Interviewer: Which residue stands out at this site?

Designer: A phenylalanine on a strand of the target, the YCII-related domain-containing protein from Rhodococcus. Side chains from two binder helices and a loop gather around its ring.

Interviewer: The target sequence is: MFMVVSTWGELSRKDELQAAETATIARLQREGFIVQGFQRSDGGGGFTVVVEQSLEAAQARLRELPFVQNGVLRLDLFAVTPRAQPTAG

The starting minibinder is: MAETERERFDPEAFMRALREASSGPVRTEEDLRRALRAMMDYFRFAPEDRRRLERRLERMTDEQFERYRELAEGIPGLPYKFKILFLVMAQR

Co-folded model of the target and the binder:
Amino acid sequence: MFMVVSTWGELSRKDELQAAETATIARLQREGFIVQGFQRSDGGGGFTVVVEQSLEAAQARLRELPFVQNGVLRLDLFAVTPRAQPTAG
Amino acid sequence: MAETERERFDPEAFMRALREASSGPVRTEEDLRRALRAMMDYFRFAPEDRRRLERRLERMTDEQFERYRELAEGIPGLPYKFKILFLVMAQR
């Protein structure tokens, strides 16, 4: 599991890419990759919780976002393992 | 129990843990450091990522700390101390 922090990069294409970004976020939520998200009310960026097996896998899924592909967002990831009870499959 | 276990994310448990880890007041930079370390311990941040955050906290000026306190009111849905951790995590 990863805590993902986003900050704004190049904004010139943000409005153009917004619909595609929203649709991709919705898909990644349906797939169970994005499980929590917060946006700053001041417009300074966002915070997202994602579930993947590795840093590389999480980064690959995040690169599906149009805002990431086009430099509208920059991301930083922090690997976390919350205290958990065992789960049987 | 020899199978590889996958932890399921539970949003309500996550928010409860955040509230529990950040329930005390933040009056000073030392209060913030103590709270952020408790949150990093609870969420078991990877050592490399924990080190990155510790370095950012050590470089944080009193002016930056006060600015982060003001901005934390602009992030709805999070405990106050976690809002400040979020702002530190958003630094370069």

How do they meet?

Designer: That phenylalanine is target F78. Binder residues 43 to 46 hydrogen-bond to the neighboring backbone, R52 and R56 pair with target D76, and hydrophobic side chains cover the target's sheet. All structures and binding effects here are computed, and none has been tested experimentally.

Interviewer: The first step makes the binder swaps R16->A and Y42->E. What happens?

Designer: Predicted affinity rises, and this becomes the reference. In helix 3, E42 keeps the tyrosine's contact with target R83 and adds a backbone hydrogen bond to it, while binder F9 and D10 reach target Q85. An acid plausibly suits the arginine, but R16->A, despite having no steady target contact, may contribute.

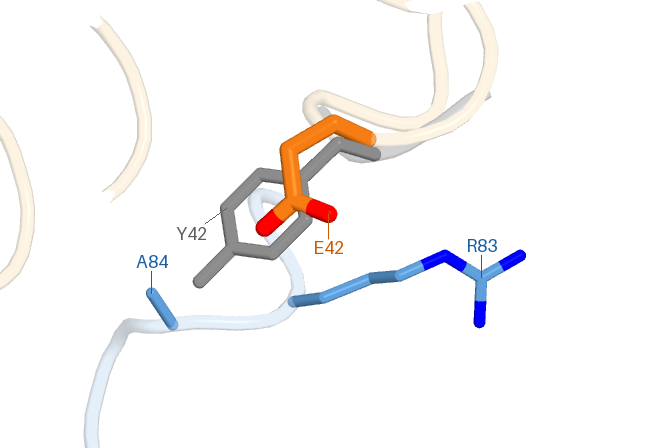
Y42->E beside target R83 and A84, with the old side chain gray, the new one orange and target residues blue. These views use one predicted model apiece and draw its polar contacts as dashes; the description keeps to bonds found in a majority of the models.

Interviewer: What about D10->N with R56->E?

Designer: Predicted affinity falls sharply, and no reliable complex emerges. In the reference, D10's backbone bonds to target Q85, and R56 in helix 4 forms a salt bridge with target D76. Glutamate there would face another acid, a likely cost.

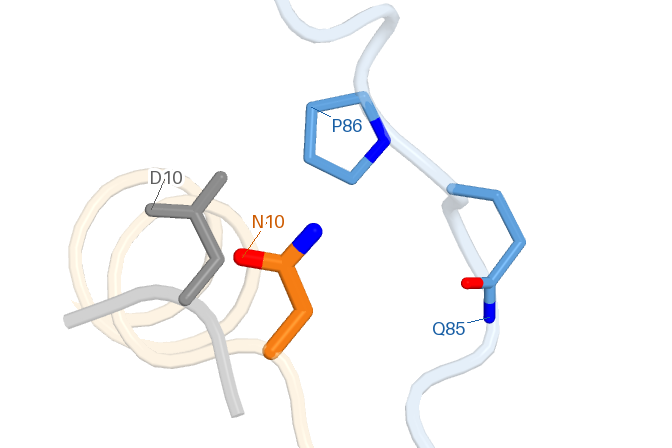
D10->N near target Q85 and P86.

Interviewer: And A13->E with R52->L?

Designer: The pair is predicted to be strongly deleterious, leaving the binder's placement uncertain. A13 in helix 2 fits against target A84, where glutamate may be too large. Leucine cannot reproduce R52's salt bridge to target D76 or its hydrogen bond to the L77 backbone.

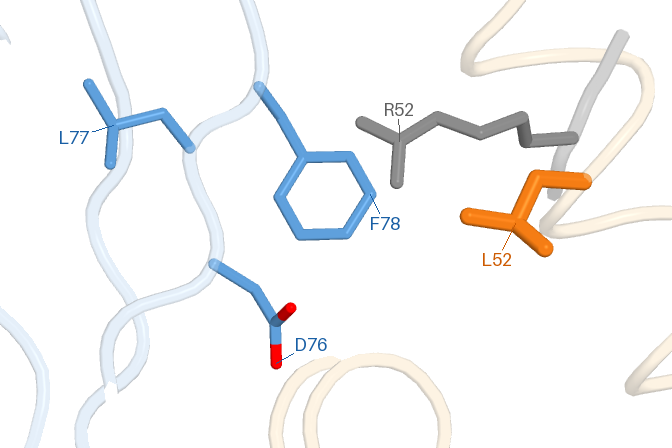
R52->L beside target D76, L77 and F78.

Interviewer: How do F86->W and M89->F fare in helix 6?

Designer: They come out far behind in the prediction, without a dependable structure. F86 rests on target V5, G46 and F47, and M89 on M3, V5 and F78. Both replacements are bulkier, so crowding is a reasonable guess.

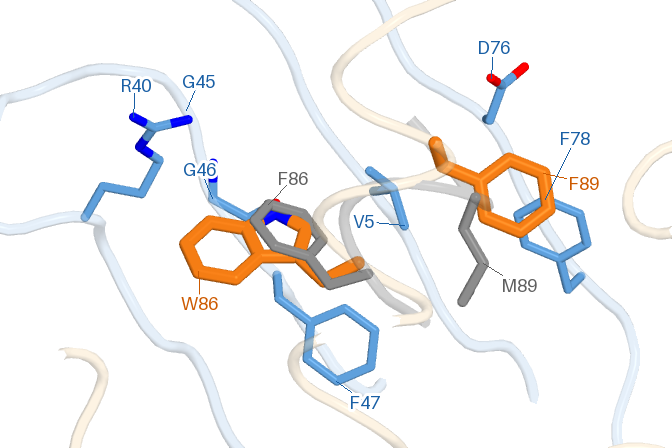
F86->W and M89->F among target V5, R40, G45, G46, F47, D76 and F78.

Interviewer: Suppose E42->Y restores the tyrosine, alongside R44->Q?

Designer: That design is predicted to bind more weakly. Loop residue Q44 keeps the arginine's hydrogen bonds to target T81 and removes a positive charge near R83. However, Y42 leans toward target Q85, and binder D10 and D41 lose their bonds to Q85 and R83. This fits a preference for E42 without isolating it.

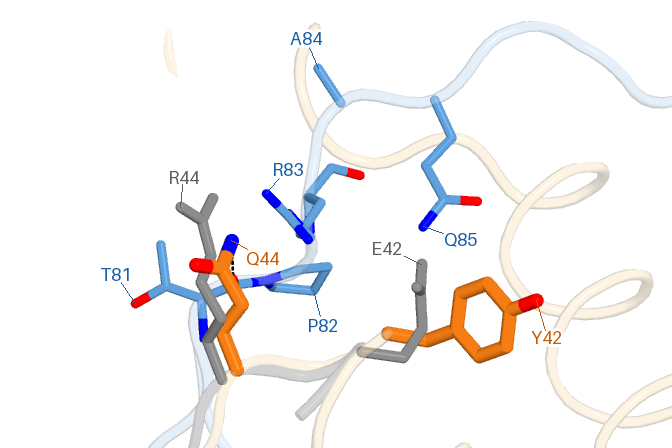
R44->Q and E42->Y along target T81 to Q85.

Interviewer: Where do P11->L and F45->L lead?

Designer: To a steep fall in predicted affinity and an unresolved binding mode. P11 only grazes target Q36, though proline may shape the start of helix 2. Loop residue F45 spans target M3, F78 and V80, a hydrophobic patch that leucine may fill less well.

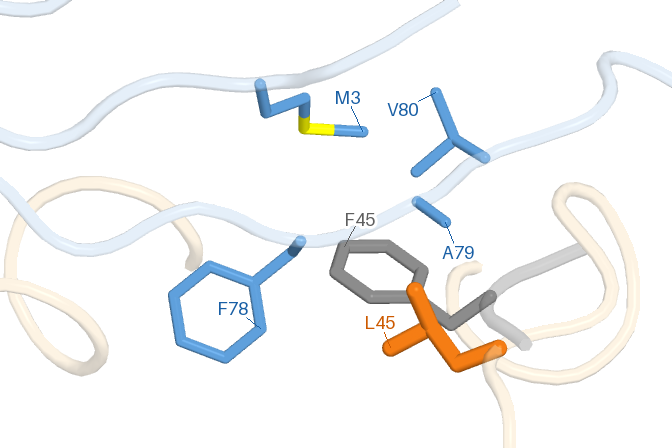
F45->L near target M3, F78, A79 and V80.

Interviewer: What do E5->R and F82->N do?

Designer: Predicted affinity falls. Position 5 makes no steady target contact either way. In helix 6, the small, polar N82 gives up the phenylalanine's contact with target F47, probably a loss of useful burial. Binder D10 and D41 also lose their hydrogen bonds.

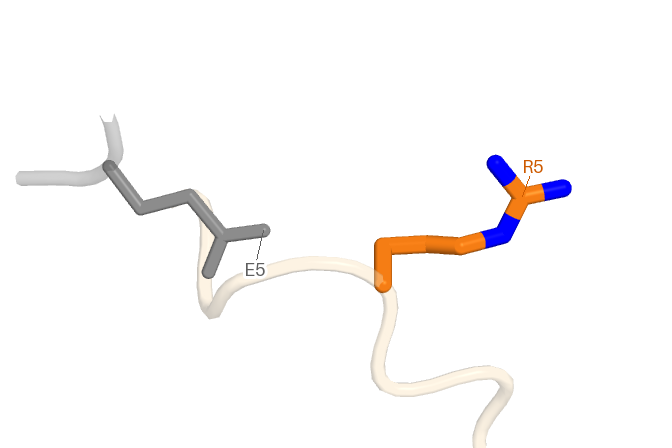
E5->R with the old binder overlaid on the new pose, and no target residue near enough to draw.

Interviewer: Next, E42->W with R52->L?

Designer: This comes out far behind in the prediction. W42 retains the backbone bond to target R83 and adds contact with P82, but L52 loses the arginine's hold on D76, L77 and F78. Both designs containing L52 drop heavily, which casts suspicion on it, although it never appears alone.

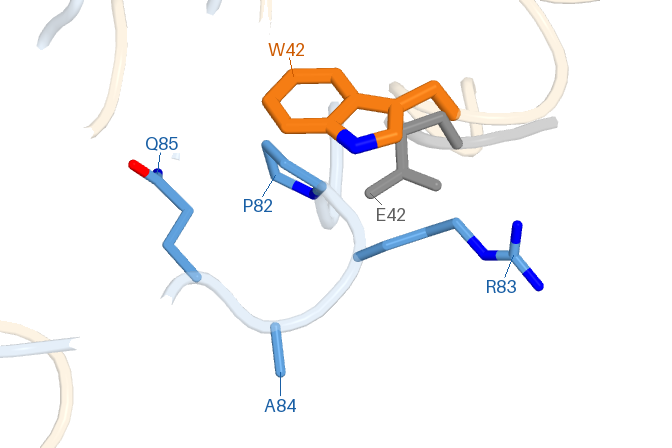
E42->W beside target P82, R83, A84 and Q85.

Interviewer: And R44->K with R52->E?

Designer: Together they are predicted to be highly deleterious, with no trustworthy arrangement of the chains. Lysine keeps the charge at 44, whereas E52 reverses the charge facing target D76. Repulsion there seems the likelier cause.

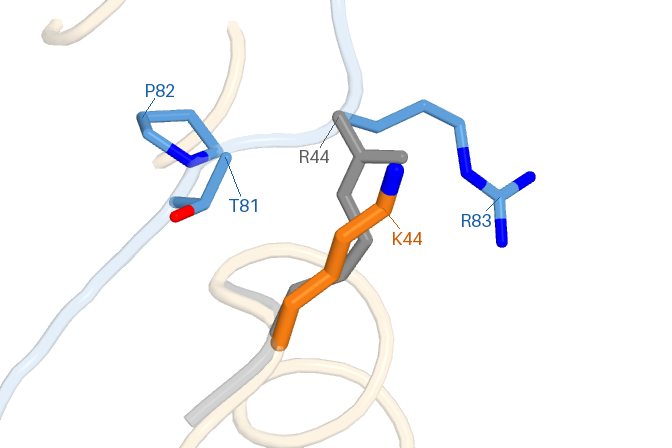
R44->K near target T81, P82 and R83.

Interviewer: What follows from D49->Q and R56->K in helix 4?

Designer: Predicted affinity falls a long way, and the docking is uncertain. In the reference, D49 touches target F78 and bonds to the A79 backbone. Glutamine is longer, and lysine lacks arginine's forked tip for pairing with D76, so either could upset the geometry.

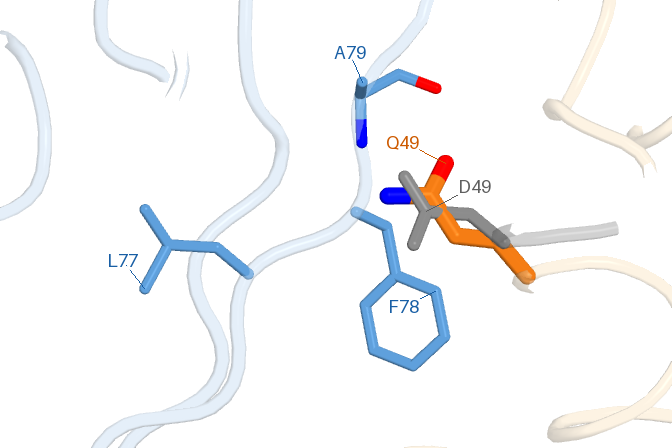
D49->Q beside target L77, F78 and A79.

Interviewer: How about R6->Y and F9->Y?

Designer: The binder is predicted to bind much more weakly. Y6 in helix 1 newly brushes target P86. Loop residue Y9 keeps M1, V35 and Q36 but exchanges Q85 for V49 and P86, and binder D10 loses its Q85 bond. These modest shifts don't clearly explain so large a drop.

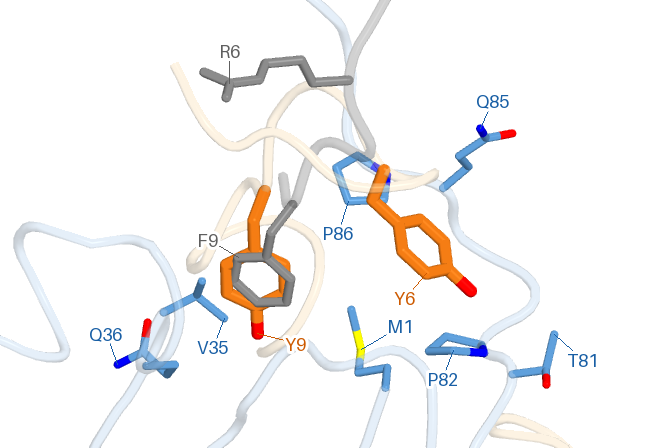
F9->Y and R6->Y near target M1, V35, Q36, T81, P82, Q85 and P86.

Interviewer: And E42->R with L53->F?

Designer: They come out far behind in the prediction, which settles on no convincing complex. R42 would put a positive charge beside target R83, and F53 may crowd target F78, where the leucine sits.

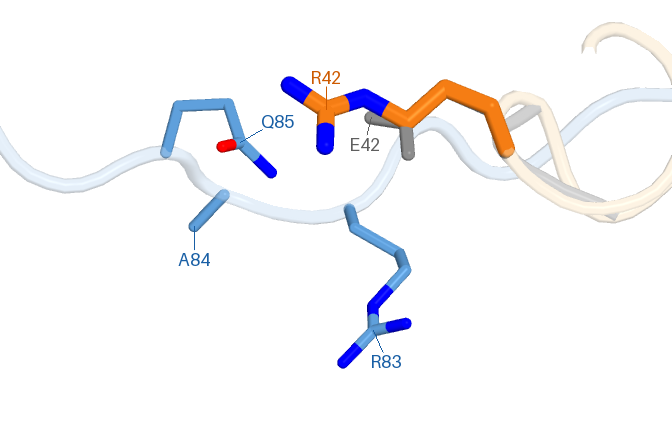
E42->R near target R83, A84 and Q85.

Interviewer: What happens with L71->H and L87->Q?

Designer: Predicted affinity rises sharply, and this becomes the reference, retaining A16 and E42. Neither loop position 71 nor position 87 in helix 6 steadily touches the target, before or after. Elsewhere, binder F14 and L78 gain contact with target F47, and I75 with F38. The more polar residues may let the binder settle differently, but that is an inference, and neither swap is isolated.

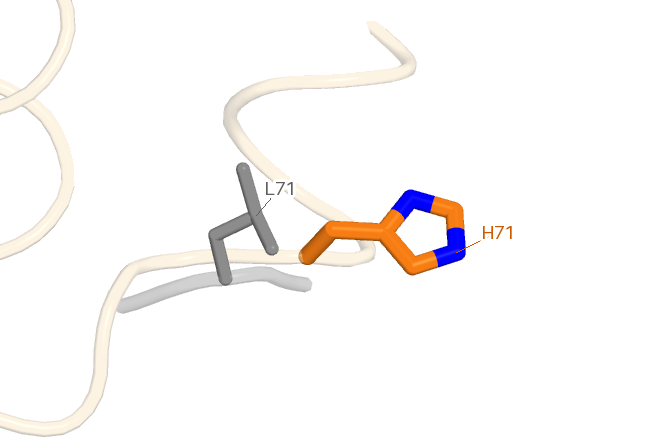
L71->H, with no target residue near enough to draw.

Interviewer: From there, P11->F and I75->F?

Designer: The design is predicted to bind more weakly. F11 lies against target Q36 and F38, while loop residue F75 extends beyond F38 to Q39, R40 and G46. But binder L78 loses target F47, and A46 stops nestling against A79. The added rings may displace existing contacts.

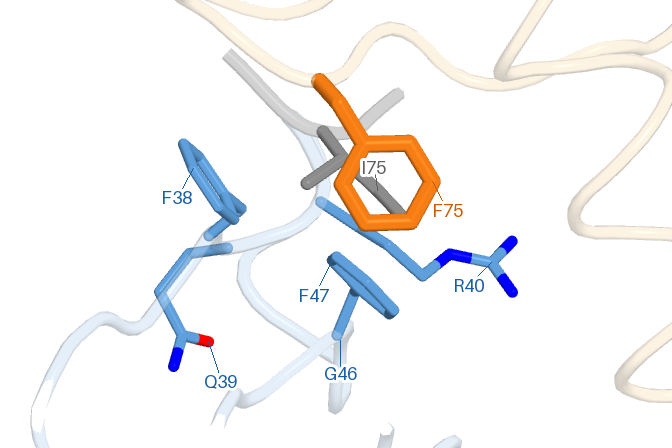
I75->F among target F38, Q39, R40, G46 and F47.

Interviewer: What of F43->I with E73->Y?

Designer: Predicted affinity falls steeply. In helix 3, I43 keeps target M3, V80 and the T81 backbone bond, but no longer reaches P82. Loop residue Y73 loses the glutamate's contact with target R40, and binder contacts with A84 and Q85 disappear. Both the ring at 43 and the acid at 73 may matter.

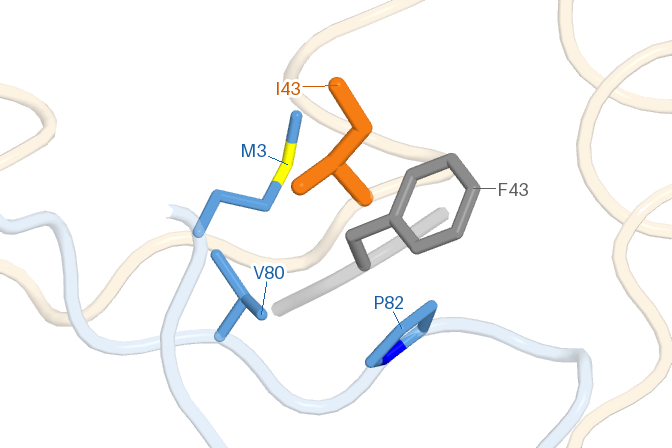
F43->I beside target M3, V80 and P82.

Interviewer: And G77->S with R92->W?

Designer: That pair is predicted to be strongly deleterious. Loop position 77 skims target F38 either way. At the binder's end, W92 removes a positive charge near target R74 and meets T7 and R40, yet binder F9, A13 and L78 lose Q85, A84 and F47, respectively. Serine might restrict a loop shape that glycine allows.

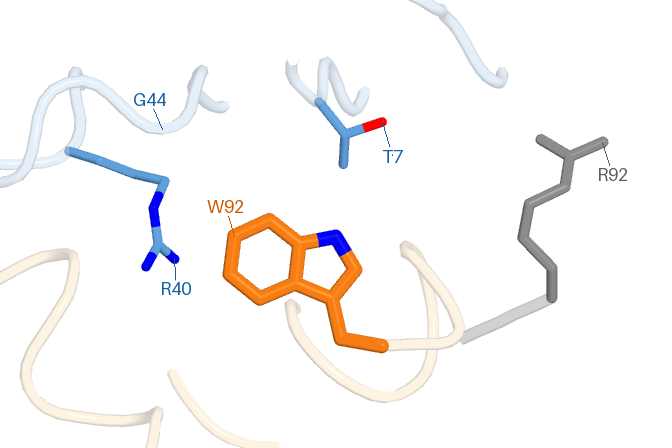
R92->W near target T7, R40 and G44, with the old binder overlaid on the new pose.

Interviewer: How do R44->E and L78->G turn out?

Designer: Far behind in the prediction, with the complex poorly defined. Glutamate should complement target R83, but glycine removes the binder side chain that covers target F38 and F47 and may loosen its loop. The two effects cannot be separated.

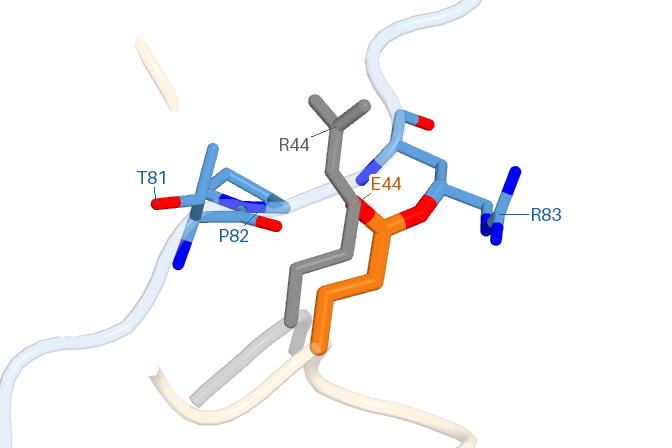
R44->E near target T81, P82 and R83.

Interviewer: And D49->S with R92->V?

Designer: Predicted affinity falls heavily. S49 preserves the contacts with target F78 and A79, and V92 lightly touches T7 and R40. Distant contacts with A84 and Q85 vanish, for reasons the local changes don't reveal. Again, removing the charge near R74 brings no overall gain.

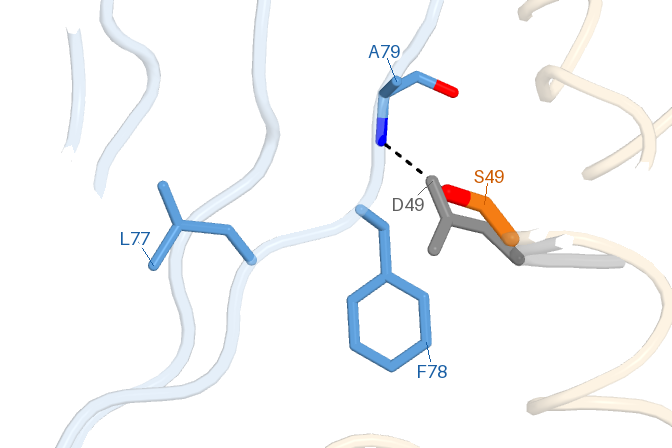
D49->S beside target L77, F78 and A79.

Interviewer: Which design is best overall?

Designer: The one carrying R16->A, Y42->E, L71->H and L87->Q. It is predicted to bind much more tightly than the start, with a confidently modeled interface.

Its sequence is: MAETERERFDPEAFMAALREASSGPVRTEEDLRRALRAMMDEFRFAPEDRRRLERRLERMTDEQFERYREHAEGIPGLPYKFKILFQVMAQR

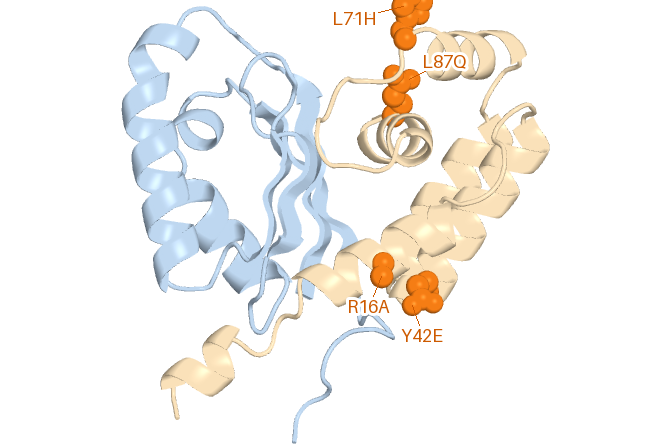
The final complex, with the target pale blue, the binder pale orange and side chains that differ from the start as orange spheres.

Interviewer: So what does this target want from a binder?

Designer: The predictions favor hydrophobic cover for its sheet: binder F43 and F45 over M3 and V80, F14, L78, F82 and F86 around F47, and L53 and M89 against target F78. They favor arginines at 52 and 56 facing D76, aspartate at 49 beside A79, and glutamate at 42 beside R83. Backbone hydrogen bonds run along target A79, T81 and R83, while binder F9, D10 and A13 hold the stretch around A84 and Q85. Away from the interface, polar residues at 71 and 87 are favored together.

Since the swaps come in pairs, individual rules remain tentative. Still, the predictions argue against acids facing D76, shrinking the hydrophobic side chains that cover the sheet, and adding bulky rings where the fit already looks close.